# Substitutions in a minibinder against fluoroacetyl-CoA thioesterase

The target is fluoroacetyl-CoA thioesterase from Bacteroidales.

Target sequence: MELNIPESLIYEIKQTVASEHTAKAYGSGLAEVYATPAMIALMENAAYKSIEEFLPEGYSSVGMEINMQHLKATLPGKEVKAISKVTDVDGRKVTFEIKVFENEELAGSATHRRFVINSQRFMEKLNS

Starting binder sequence: VSARRYTIRYESEPSDDNPPMDFTAAREQALQIIADNGLTRATLTDENGNTLVAEVEVEDDDQ

Here is the predicted structure of the unmutated complex.
């Protein structure tokens, strides 16, 4: 399968950190700071959305792997920006580099891999 | 200051014919297990035998 994903495709999304995105809300601590799982979710969402319109009809992507660092605590009310960049396309595997900024300060970085699937076939196996 | 690195992956590739549990849900659960129990690694296996591994590493001796 050949994918028509532009090389070095860049995509940006923003999120205002809300109380629901905090370590306290995730039940993993008392701190009211942006939770690592919430940052990972933002990173995955950026990568997912970046390629969605370039996939063949009836195809989507699922996560395979993420390797990330959470570098800076972010308080509720602050805005973060996730920037994903496609760095490799190998058959059905798409590799991304993702950075999350608070203003111009790096709050996290990741390498992420997704696998392109046929949505109908994938859902049929899940329901069987 | 030590940075922490999180590595979360399926041990095998997903496919149209062998879908694992949802990566988003599975990774959140694995990270919660690590946090709740003070672990550095958690493994989740779904009812189809697909395994997701989550690991937390402190940056090593080049810090």

All structures and outcomes here come from computation, and no affinity was measured.

## The binder's loops and helix

The first design combined E13W and L31F, and its predicted affinity was far lower. Binder Glu13 had formed a salt bridge with target Lys93 and touched Met64, while helix residue Leu31 rested against target Pro37. The new complex could not be modelled reliably; lost charge and added bulk were both possible causes. The starting binder remained the parent sequence.

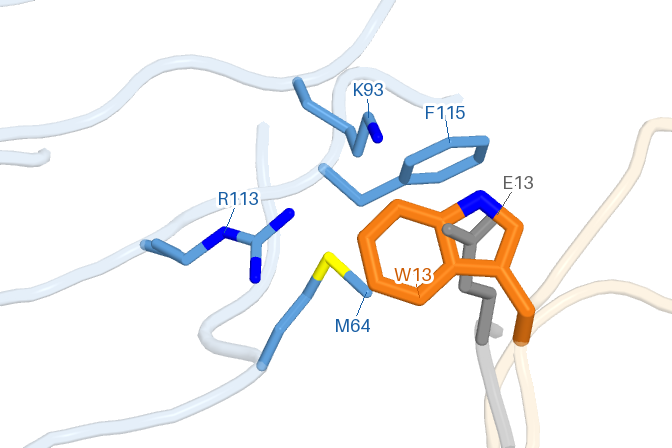
E13W near target Met64, Lys93, Arg113 and Phe115, with the old side chain gray, the new one orange and target residues blue. Only one of the repeated predictions is pictured each time, with dashes for its possible hydrogen bonds; the text follows the consensus of the predictions, so the two can differ.

With P19R and E59L, both in loops, the design came out ahead in the prediction. Position 19 kept its contact with target Phe122 but exchanged Lys125 and Leu126 for Val62 and Ile117, which may suit arginine's long aliphatic stem. Leu59 lay against target Gln69, replacing a hydrogen bond. Their contributions could not be separated, and both entered the parent sequence.

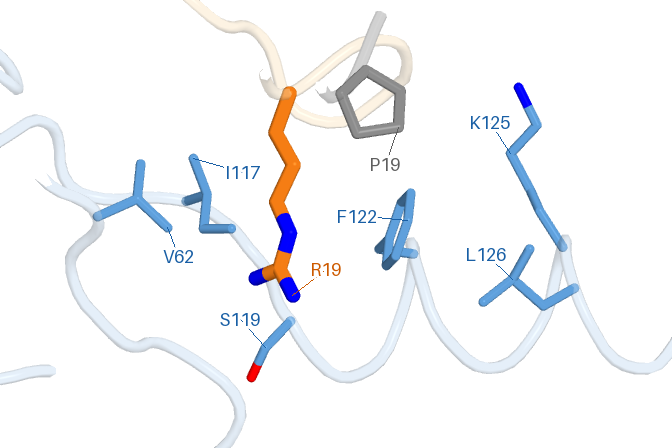
P19R with target Val62, Ile117, Phe122, Lys125 and Leu126.

The predicted effect of A3E, D17A and L31N was strongly negative. In the parent, Ala3 and Leu31 met target Leu71 and Pro37, and Asp17 paired with target Arg121. No dependable pose emerged, perhaps because polar groups entered nonpolar contacts while a salt bridge was removed.

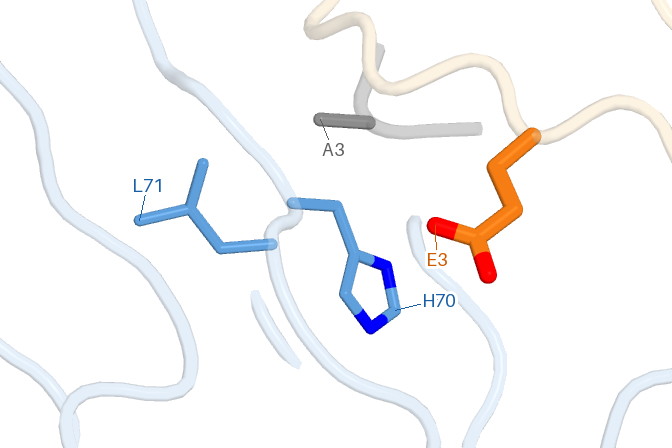
A3E overlaid on the parent pose, beside target His70 and Leu71.

A design carrying P14A and D16E was expected to be a much weaker binder. Pro14 had nestled against target Val62, Met64 and Phe115, while Asp16 formed salt bridges with target Arg92 and Arg121 and a hydrogen bond to the Asn118 backbone. The new placement was uncertain. Losing proline's rigid ring may have loosened the loop, although neither substitution was tested alone.

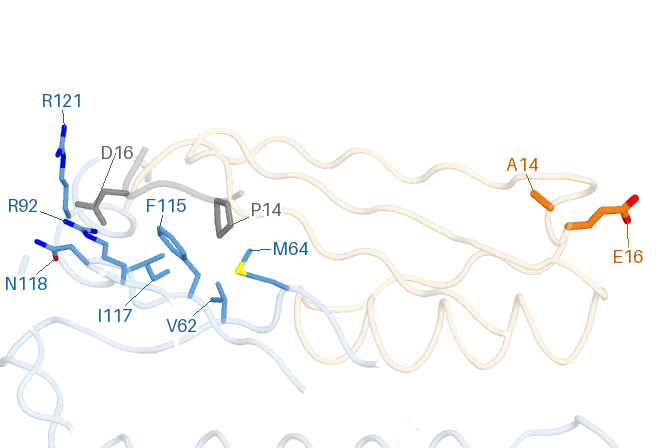
P14A and D16E overlaid on the parent pose, with target Val62, Met64, Arg92, Phe115, Asn118 and Arg121.

## The first strand and neighboring helix

On its own, T7W fell far behind in the prediction. Thr7 only grazed target Ile66 and Asn67, but its neighbors hydrogen-bonded to the target's strand through their backbones. Tryptophan left the binding mode unresolved, possibly because its large ring disturbed this pairing.

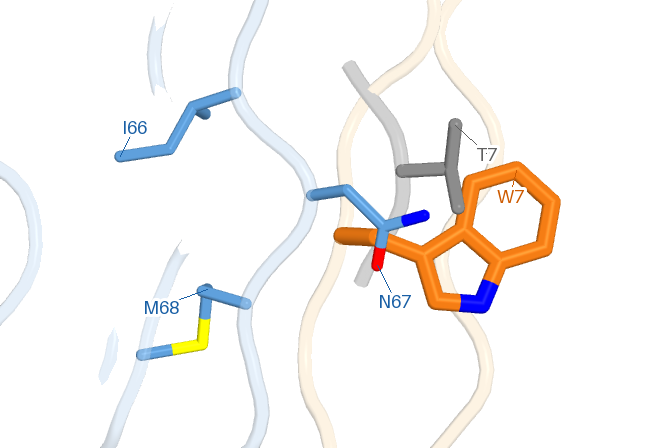
T7W overlaid on the parent pose, alongside target Ile66, Asn67 and Met68.

When R4G, Y6F and E28Y were combined, predicted affinity was lower. Gly4 lost the backbone hydrogen bond that Arg4 had made with target His70. Phe6 preserved tyrosine's contacts with target Thr36 and Met68, and Tyr28 on the helix gained contact with target Tyr26 and Pro37. Flexible glycine fraying the strand was a plausible, unisolated cause.

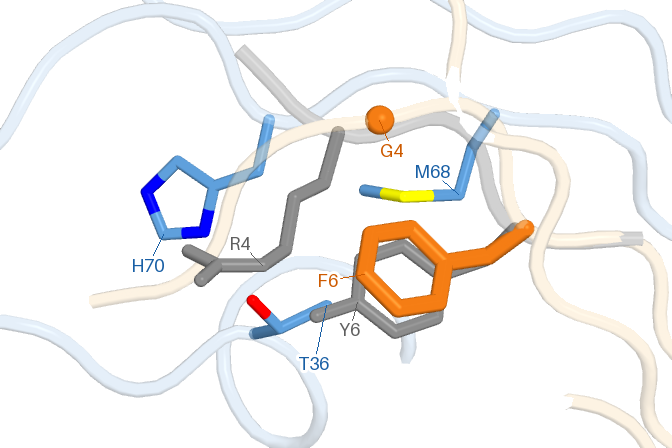
R4G and Y6F with target Thr36, Met68 and His70.

The single substitution R27A had a positive predicted effect. Helix residue Arg27 had touched target Ile40 and Ala41 and formed a salt bridge with Glu44, whereas alanine made no persistent contact. However, binder Phe23 now reached target Ile66, and Thr24 reached target Ala41. Removing a long side chain may have let the helix settle more snugly. R27A joined the parent sequence.

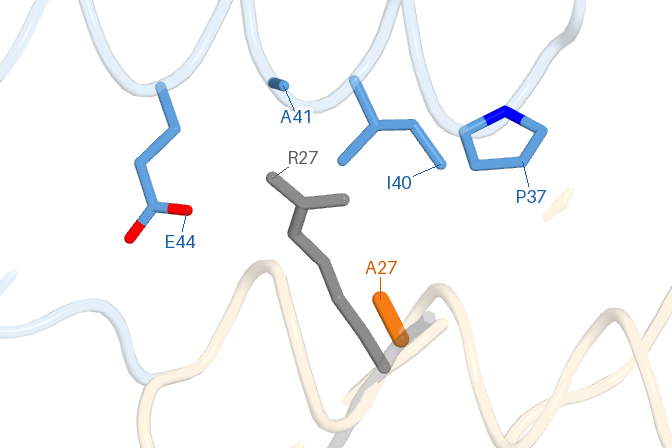
R27A opposite target Pro37, Ile40, Ala41 and Glu44.

Pairing F23Y with L31F gave a design expected to be a far weaker binder. Phe23 had lain across target Glu44 and the strand from Gly63 to Ile66. Tyr23 hydrogen-bonded to the Ile66 backbone but lost contact with Met64 and Glu65, while position 31 shifted from target Pro37 to Ile40. Either larger side chain could have unseated the helix.

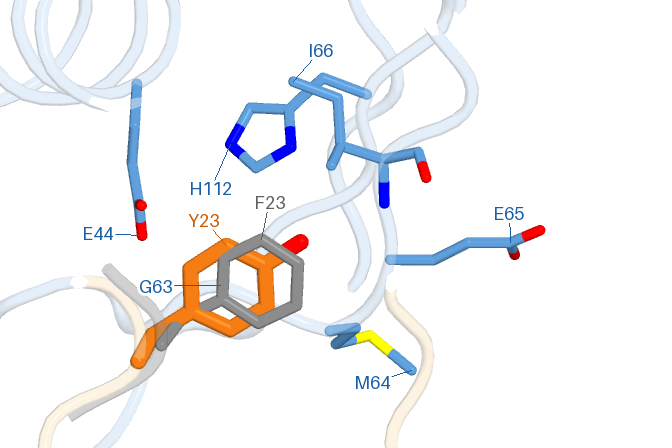
F23Y with target Glu44, Gly63, Met64, Glu65 and Ile66.

## The long loop and nonpolar contacts

Together, E13N, D16E and R19M came out behind in the prediction. Neutral Asn13 lost the salt bridge to target Lys93 and the contacts with Met64 and Phe115. Glu16 retained aspartate's salt bridges and hydrogen bond, and Met19 traded target Val62 for Lys125. The losses at position 13 offered the simplest explanation, though all three changes could have contributed.

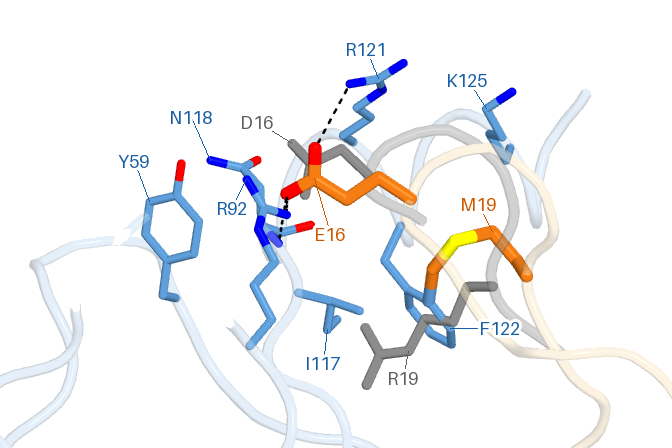
D16E and R19M with target Arg92, Ile117, Asn118, Arg121, Phe122 and Lys125.

For I8F, the predicted effect was negative. Like isoleucine, Phe8 kept both backbone bonding and side-chain contact with target Ile66, and it also reached Ile40. These contacts did not explain the decline, although β-branched isoleucine may suit the strand better.

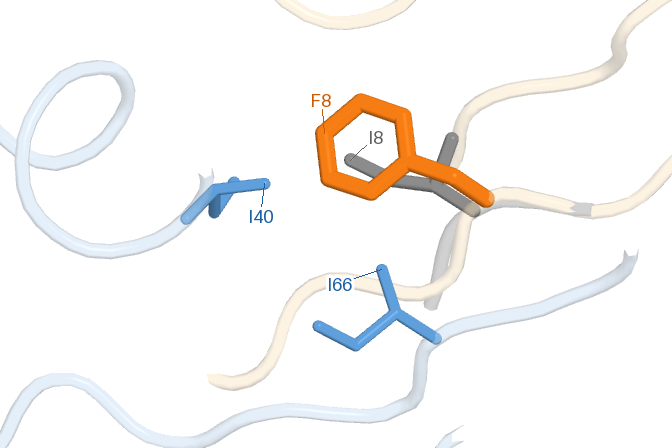
I8F beside target Ile40 and Ile66.

The design with E13N and E47P had much lower predicted affinity. It removed the charge that paired with target Lys93 and placed proline at a binder loop position with no lasting target contact. No reliable complex was obtained. Because an earlier Asn13 design had retained a pose, proline may have added damage by distorting the binder's fold.

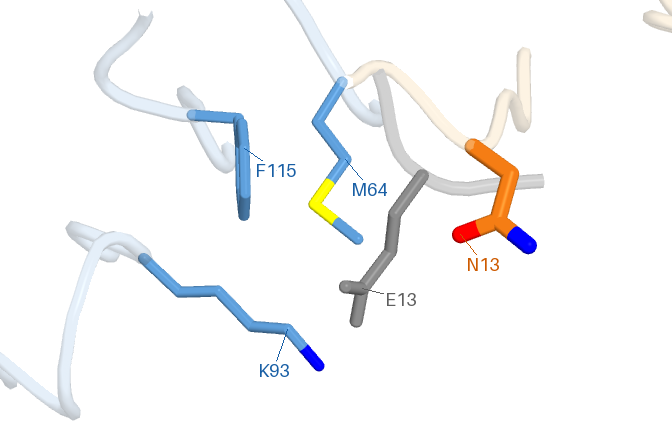
E13N with target Met64, Lys93 and Phe115.

Tested alone, L31F was expected to make a much weaker binder. Leucine's contact with target Pro37 gave way to an uncertain pose, suggesting too little room for an aromatic ring. This substitution might therefore have accounted for much of the decline in the earlier designs containing it.

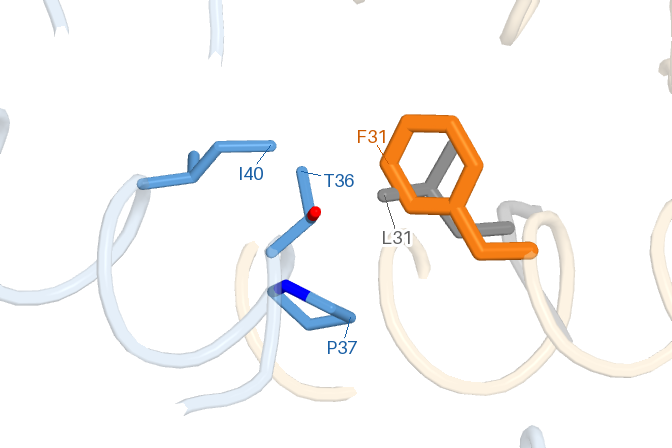
L31F near target Thr36, Pro37 and Ile40.

Predicted affinity was higher with D17E. Asp17 had formed salt bridges with target Arg121 and Lys125; Glu17 kept the former and lay against Lys125 instead. The extra methylene may have allowed a more relaxed approach to this basic patch, though the contacts alone did not establish why. D17E was carried into the parent sequence.

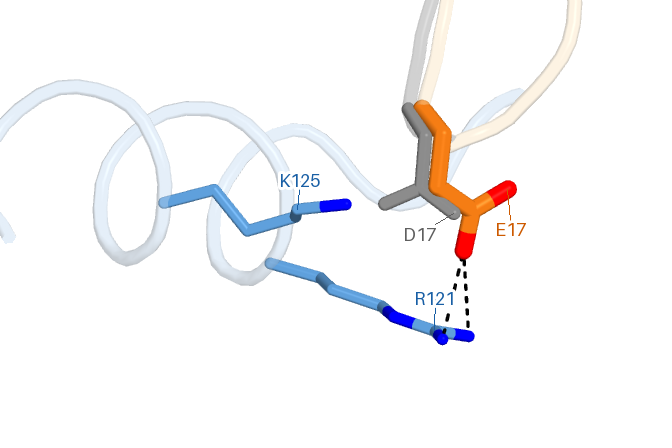
D17E with target Arg121 and Lys125.

Combining S15T and R19P left predicted affinity essentially unchanged. Thr15, like serine, only brushed target Ile117. Pro19 kept contact with target Ile117 and Phe122 but lost Val62, suggesting that arginine's charge was dispensable here. Neither substitution was retained.

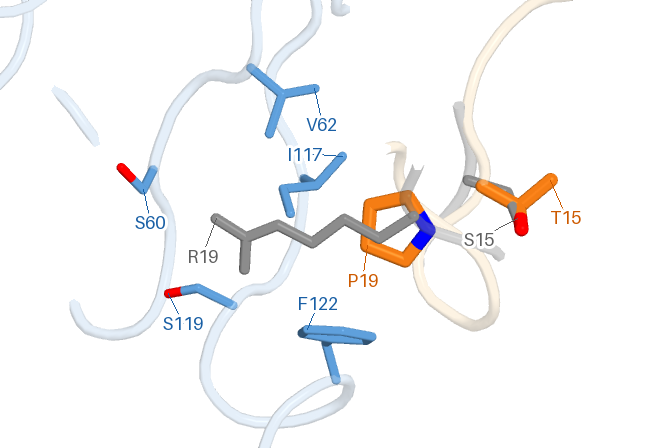
S15T and R19P with target Val62, Ile117 and Phe122.

## The strand pairing and helix face

The design bearing Y6V, Y10T and E28A came out ahead in the prediction. Val6 lost target Thr36 but kept its side-chain and backbone contacts with Met68. Thr10 preserved the backbone pairing with target Met64 and added a hydrogen bond to that backbone. Ala28 largely withdrew from target Tyr26 and Pro37, which glutamate had touched. Valine and threonine favor strands and alanine favors helices, so better backbone preferences may have helped. All three entered the parent sequence, with no single one shown to be responsible.

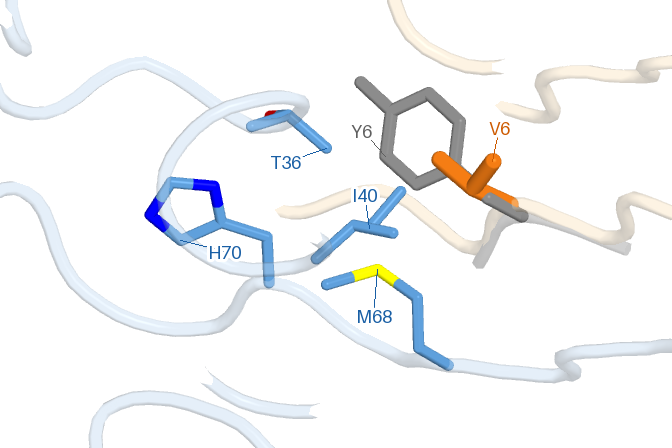
Y6V with target Thr36, Ile40, Met68 and His70.

With F23K and A35S, the predicted effect was strongly negative. Lys23 formed a salt bridge with target Glu44 but lost phenylalanine's contacts with Met64, Glu65 and Ile66. Ser35, like alanine, scarcely reached target Ser28. The missing ring was the likelier cause; as with Tyr23, a new polar bond accompanied reduced coverage of the target strand.

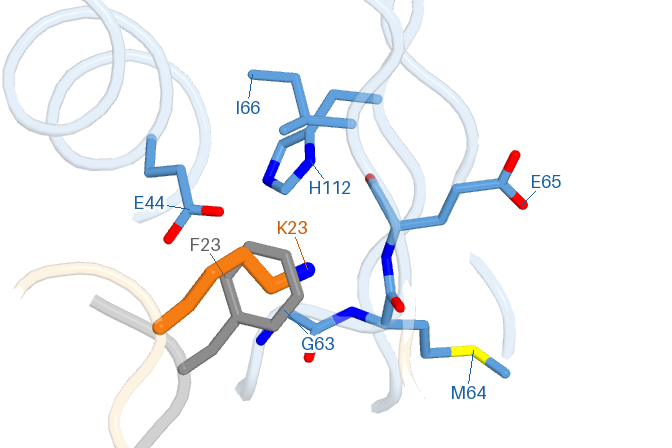
F23K with target Glu44, Gly63, Met64, Glu65 and Ile66.

## The interface as a whole

The best design carried Y6V, Y10T, D17E, P19R, R27A, E28A and E59L. Its interface was modelled with confidence, and its predicted affinity was far higher than that of the starting binder.

Final binder sequence: VSARRVTIRTESEPSDENRPMDFTAAAAQALQIIADNGLTRATLTDENGNTLVAEVEVLDDDQ

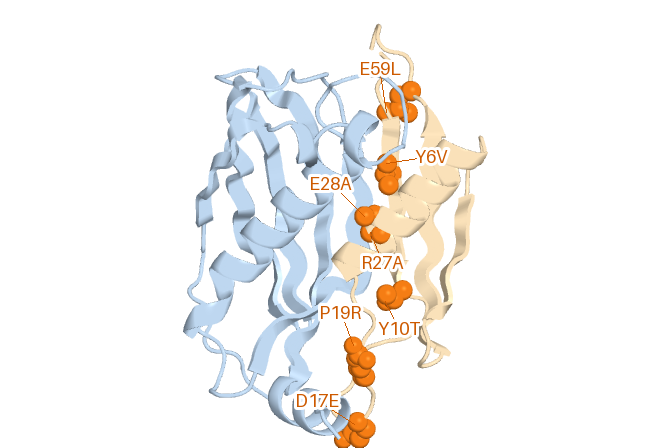
The final complex, with the target pale blue, the binder pale orange and side chains differing from the start as orange spheres.

The predictions favored a binder strand whose positions 4, 6, 8 and 10 paired with the backbone of target His70, Met68, Ile66 and Met64. The best design had β-branched residues at 6, 7, 8 and 10. Aromatic replacements at 7 or 8 were unfavorable, and glycine at 4 was suspect.

In the long loop, the favored designs kept acids at 13, 16 and 17 facing target Lys93, Arg92 and Arg121, with glutamate preferred to aspartate at 17. They also kept Pro14 against target Val62, Met64 and Phe115. Position 19 appeared to accept either arginine or proline beside target Phe122.

On the helix, the predictions favored Phe23 across the target strand, Leu31 against target Pro37 and a small residue at 27, with Thr24 hydrogen-bonded to target Glu44. They argued against phenylalanine at 31 and, less directly, against polar replacements at 23 or 31, even where these added a hydrogen bond or salt bridge.